User: The target is small myristoylated protein-1 from Trypanosoma, possibly just one domain of it: MGCGYSVYSEKDDVIFKHTKAPAPGIRKVVKMFKKENGLLFRLELQGGEWAFYNDTDEYEFHVRYVFNGDSDIDALDDATLSEMDDGTVVVELIVYPRETAMFVKGDITGAQGRVEAQPVSERYKREKIKRKVLAKGG

The starting binder is a nanobody: EVKLVESGGGLVQPGGSLRLSCAASGSTFVFVDMGWYRQTPGKQRDLVADINLLGSTNYGDSVKGRFTISRDNTKNTVYLQMNSLKPEDTAVYYCYGALNDDNEYWGQGTQVTVSS

Co-folded model of the target and the binder:
Amino acid sequence: MGCGYSVYSEKDDVIFKHTKAPAPGIRKVVKMFKKENGLLFRLELQGGEWAFYNDTDEYEFHVRYVFNGDSDIDALDDATLSEMDDGTVVVELIVYPRETAMFVKGDITGAQGRVEAQPVSERYKREKIKRKVLAKGG
Amino acid sequence: EVKLVESGGGLVQPGGSLRLSCAASGSTFVFVDMGWYRQTPGKQRDLVADINLLGSTNYGDSVKGRFTISRDNTKNTVYLQMNSLKPEDTAVYYCYGALNDDNEYWGQGTQVTVSS
Repeated sequence: MGCGYSVYSEKDDVIFKHTKAPAPGIRKVVKMFKKENGLLFRLELQGGEWAFYNDTDEYEFHVRYVFNGDSDIDALDDATLSEMDDGTVVVELIVYPRETAMFVKGDITGAQGRVEAQPVSERYKREKIKRKVLAKGG
Repeated sequence: EVKLVESGGGLVQPGGSLRLSCAASGSTFVFVDMGWYRQTPGKQRDLVADINLLGSTNYGDSVKGRFTISRDNTKNTVYLQMNSLKPEDTAVYYCYGALNDDNEYWGQGTQVTVSS
């Protein structure tokens, strides 16, 4: 059990390397790579939202979920939603280092997810540094 | 199409060394796990070594201290340095790579034979 906040999980081995709390109101945390302690986490939040937290400095994660046609969901923020011919819904998102990205909200009745990793580009690293310098100037 | 291609197998005397390489092609994504399994006829494939994208490694008990796994993510390649080889290391060595929990890939295998 973590001090200062509570994260409900079927496995009590979740440890975030770079934050104590990647989002407020976490009800459940799921490791997206079951054989690893880290990398990418799916967060189930109190309001019926799912989010992803990227606990790495070097990798972006490409997330793709297929939801049953019975699900009543909306894609959030930068996530993109497509409806397939059979009524199933696909939602996709790229999750960048050290960030929590909102994914979906609604009544989720069945879902199958896939994630893949890719190193962030040198351009991404330079743009991140540039944004950090500008924010300090403010 | 994702492909894993092994190289570096062969015949070597006991106490000798070999270096296996496995290059992945057909994906812009990196493998979160890469590694090596080996198999002798009539037996299941056994883990030899694996390495994740953060550099964390696991080794089979029989190869600890003798084998070293490493990876080069810029070439999407995994290596196995095999030292102090023994006749019981004789097997077909298979490269393994996982993009995620559900997308796992295997090479065709390379024969390693350790014999006098």

Where does it sit?

Reply: The site combines the target's strand residues Y59, H62 and R114 through P119 with its loop residues F33, K35, E36 and L39. Numbering runs sequentially along each chain, without an antibody scheme. All structures here are predictions, and every effect on binding is computed from them rather than measured. Each variant is compared with the working design, the best so far.

User: In CDR1, F29 rests against the target's H62, E116, A117 and Q118, while L54 in CDR2 touches its L39 and Y59. What do F29M and L54F do together?

Reply: Predicted affinity falls sharply, and the variant has no reliable placement. Losing one ring or adding the other may spoil the fit, but the pair cannot show which.

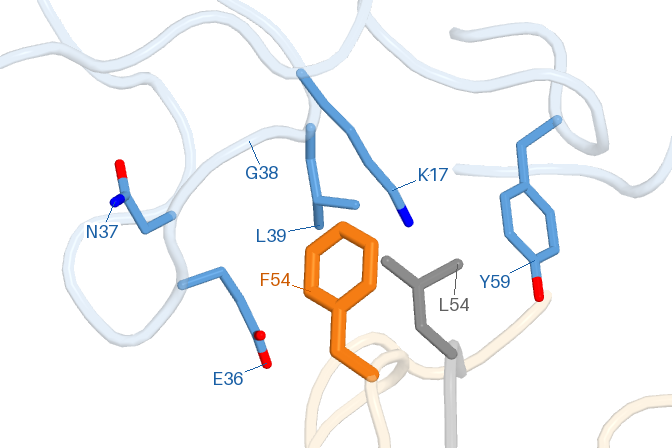
L54F near the target's E36, L39 and Y59, with the old side chain gray, the new one orange and target residues blue. The close-ups each come from a single predicted structure, whose polar contacts are dashed; a bond that most other predictions lack is treated as absent in the text.

User: V30 touches the target's Y59, A117 and P119 and shares a backbone hydrogen bond with A117. N100, in CDR3, hydrogen-bonds to the target's V115 backbone. What about V30N with N100I?

Reply: The pair is predicted to be very harmful, leaving the binding position uncertain. Plausible causes are a polar group on a nonpolar patch and a side chain that can no longer hydrogen-bond.

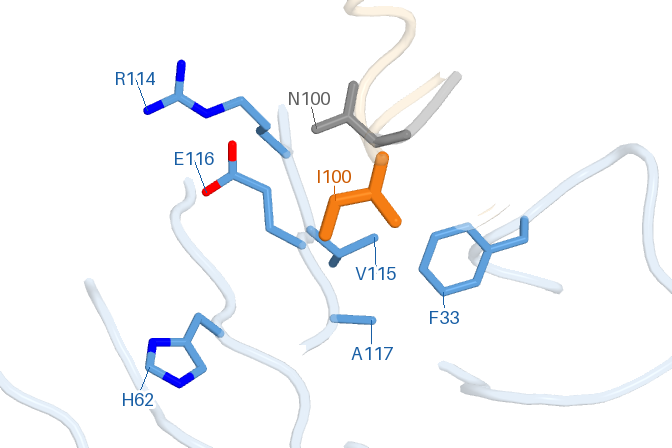
N100I near the target's R114, V115 and E116, with the variant overlaid on the earlier design's pose.

User: D101 in CDR3 lies against the target's K34 and hydrogen-bonds to its backbone. How does D101E fare?

Reply: It is expected to hurt, and no dependable complex emerges. The charge is unchanged, so the extra length may be responsible.

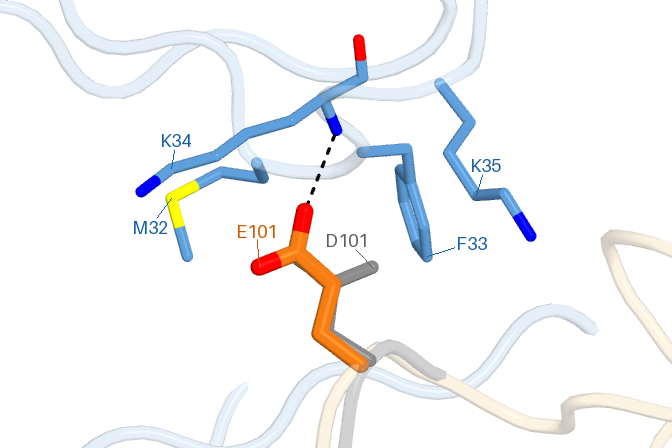
D101E beside the target's F33, K34 and K35.

User: What if N100M alone replaces the asparagine that bonds to the target's V115?

Reply: Predicted affinity falls steeply, with no clear docking arrangement. Like isoleucine, methionine lacks the amide, which suggests that this hydrogen bond matters.

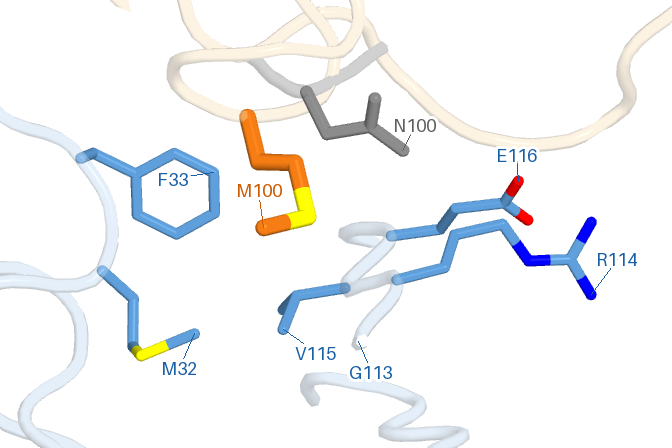
N100M near the target's R114, V115 and E116.

User: And D101R, reversing the charge next to the target's K34?

Reply: That is expected to hurt badly, and the nanobody's placement becomes doubtful. A long, positive side chain probably suits neither the backbone bond nor the neighbouring lysine.

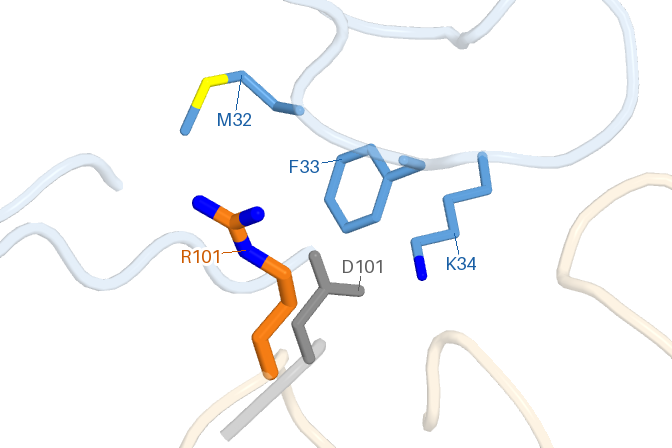
D101R beside the target's M32, F33 and K34.

User: L53 in CDR2 meets the target's Y59 through packing and a backbone hydrogen bond, and L54 touches L39 and Y59. What happens with L53W plus L54F?

Reply: Together they are predicted to be highly harmful and yield no trustworthy complex. Two large rings may crowd this patch, though neither is tested alone.

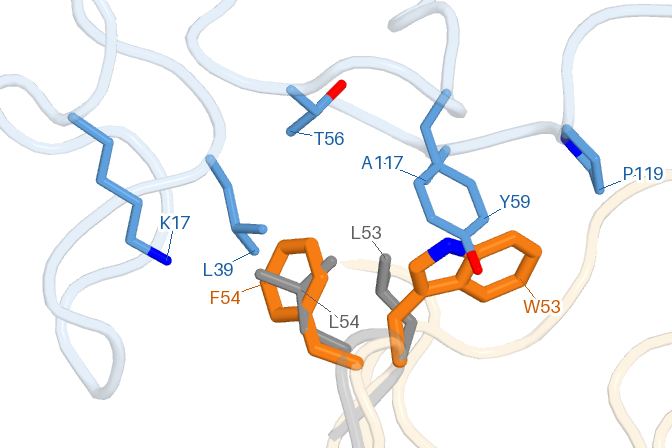
L53W and L54F near the target's L39 and Y59, with the variant superimposed on the earlier design's pose.

User: D101A trims the side chain that contacts the target's K34. What follows?

Reply: Predicted affinity falls a long way, and the binding geometry is unresolved. Alanine cannot accept a side-chain hydrogen bond, so smallness alone seems insufficient.

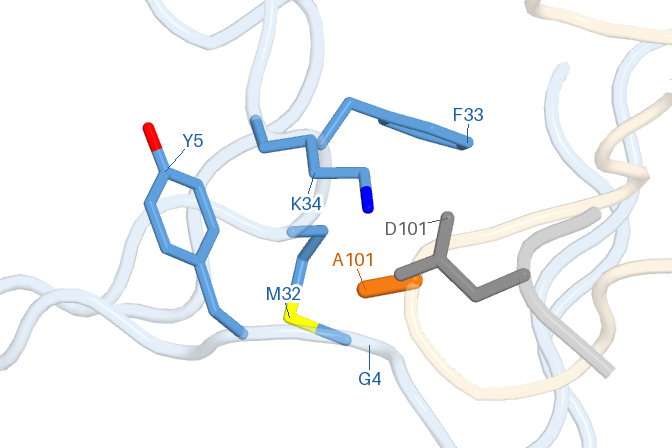
D101A near the target's M32, F33 and K34.

User: N58 in CDR2 has no consistent contact with the target. What does N58K do?

Reply: Predicted affinity rises, and this variant becomes the working design. The lysine makes no lasting contact either, so the contacts do not explain the gain.

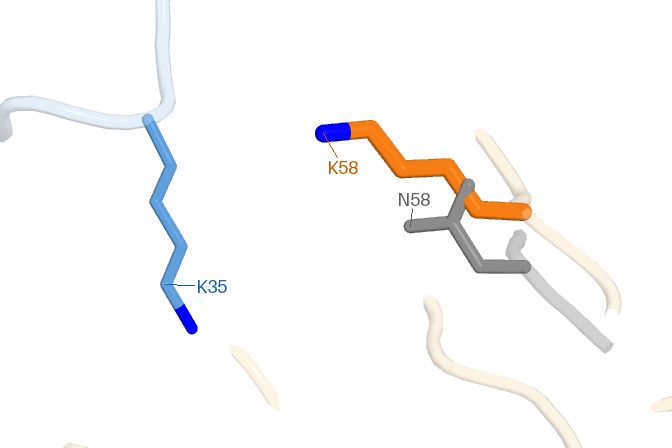
N58K, shown with the target's K35.

User: L53 now touches the target's L39 and Y59, keeping its backbone bond to Y59. D101 touches F33 and K34 and still bonds to the K34 backbone. How about L53I with D101E?

Reply: The combination is predicted to be harmful and is set aside. I53 retains the packing but loses its hydrogen bond, while E101 holds K34 but loses F33. The binder's V30 also stops packing on A117, and its L54 on Y59. Altered side-chain shapes may shift the loops, though the blame cannot be divided.

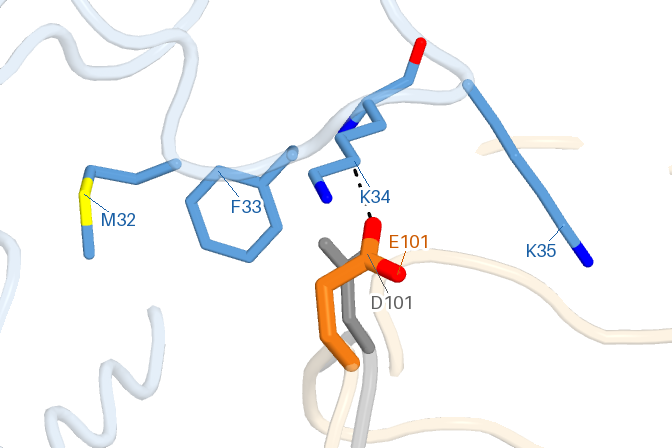
D101E next to the target's F33, K34 and K35.

User: What about D101W at that same contact with the target's F33 and K34?

Reply: A large fall in affinity is predicted, without a credible bound position. Every replacement tried here does worse, suggesting a need for both aspartate's short reach and its carboxylate.

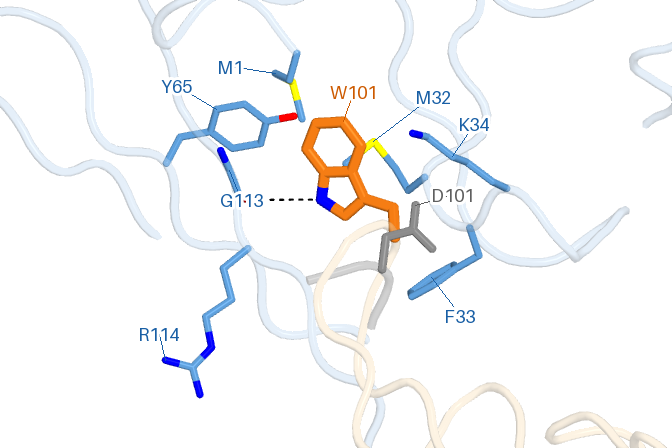
D101W among the target's M32, F33, K34 and R114.

User: N52 in CDR2 touches and hydrogen-bonds to the target's E36. What does N52Y change?

Reply: Predicted affinity rises substantially, and the replacement joins the working design. Tyrosine gives up that bond but lies against the target's K35, E36 and L39. The binder's L53 gains a backbone bond to E36, its T28 gains one to Q118, and its D50 forms a salt bridge with K35. Its D33 also no longer sits close to the similarly charged E36. The broad ring probably seats CDR2 better on this loop.

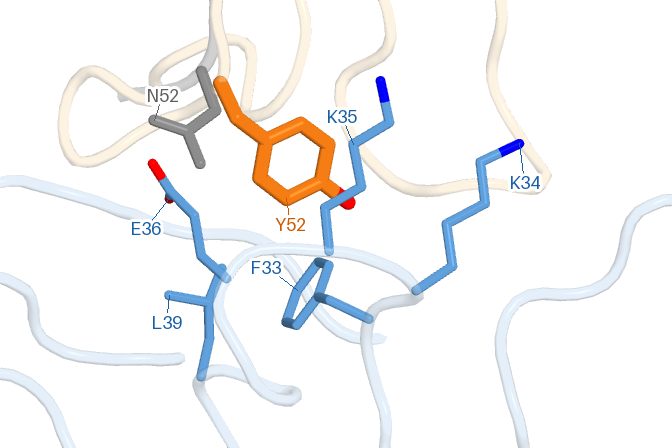
N52Y with the target's K35, E36 and L39.

User: In CDR3, N103 only grazes the target's R114 and E116. E104, initially salt-bridged to K35, now has no regular partner. What of N103S with E104K?

Reply: The pair is expected to help, and both enter the working design. Neither new residue contacts the target consistently, so the reason is unclear and neither can take the credit alone.

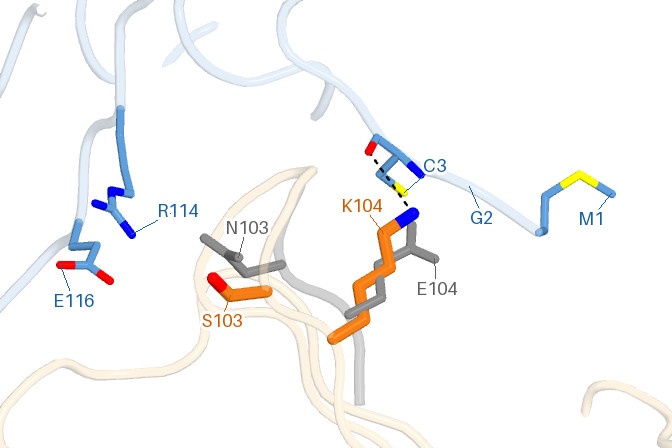
N103S and E104K, shown with the target's R114 and E116.

User: L54 now touches the target's E36, L39 and Y59, and its backbone bonds to E36. How does L54I do?

Reply: It is predicted to be very harmful, so leucine stays. I54 still touches E36 and L39 but loses Y59, and binder positions 53, 54 and 55 all lose their backbone bonds to E36. A new salt bridge from the binder's D33 to K35 does not compensate. Branching closer to the backbone probably distorts the turn.

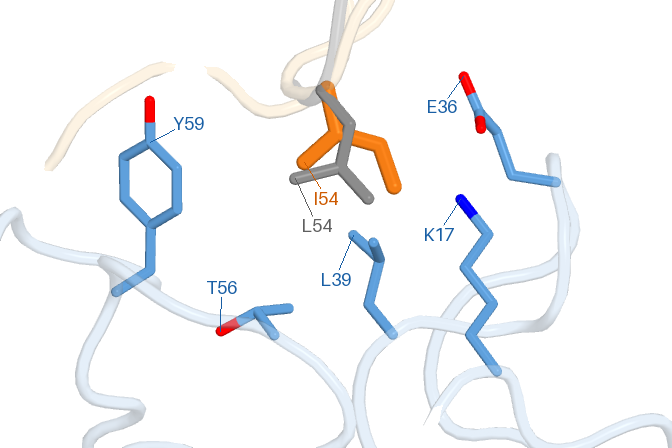
L54I near the target's E36, L39 and Y59.

User: F29 still covers the target's H62, E116, A117 and Q118. What is the effect of F29L?

Reply: Predicted affinity falls. Leucine reaches only E116 and Q118, although the binder's V30 picks up Q118. A flat ring appears to span this strand surface better.

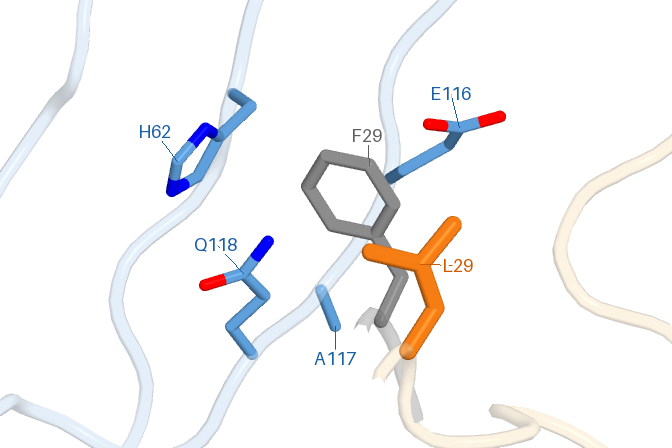
F29L with the target's H62, E116, A117 and Q118.

User: And F29Y, against those same target residues?

Reply: It is predicted to be harmless but no real improvement, so phenylalanine stays. Tyrosine keeps H62, E116 and Q118 while losing A117, and the binder's T28 gains a hydrogen bond to Q118. Retaining the ring probably preserves most of the fit.

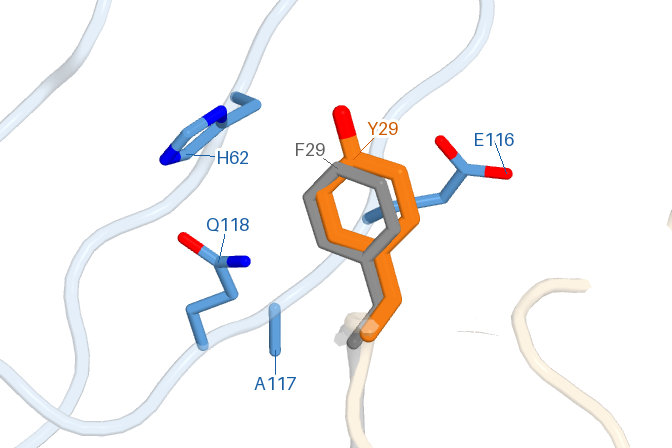
F29Y with the target's H62, E116, A117 and Q118.

User: Which design is best overall?

Reply: The one carrying N52Y, N58K, N103S and E104K, which has a confidently modelled interface and much higher predicted affinity than the start: EVKLVESGGGLVQPGGSLRLSCAASGSTFVFVDMGWYRQTPGKQRDLVADIYLLGSTKYGDSVKGRFTISRDNTKNTVYLQMNSLKPEDTAVYYCYGALNDDSKYWGQGTQVTVSS

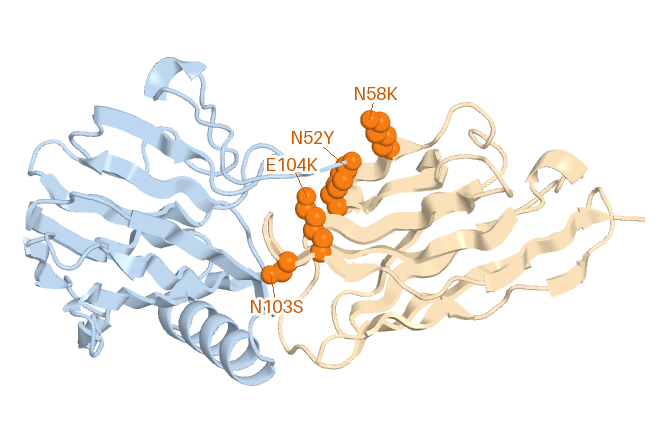
The final complex, with the target pale blue, the binder pale orange and side chains that differ from the start as orange spheres.

User: What does this target want from a binder?

Reply: On the target's strands, the predictions favor an aromatic ring at binder position 29, over H62 and E116 to Q118. Beside it, V30 supplies nonpolar packing and a backbone bond to A117, and N100 offers an amide to the V115 backbone. The binder's V32 on F33 and its N73 bond to Y59 persist but are untested.

On the target's loop, they favor tyrosine at binder position 52 against K35 and E36, with leucines at 53 and 54 covering L39 and Y59. The backbone of binder residues 53 to 56, helped by the S56 side chain, hydrogen-bonds to E36. Aspartate is preferred at 101, although it is not among the final interface contacts. K58 and the S103 and K104 pair are favored for reasons the contacts leave open.

The predictions argue against isoleucine at 54, losing the ring at 29, a nonpolar residue at 100 and replacing D101. They also disfavor extra bulk at 53 and 54, though that evidence comes only from paired replacements.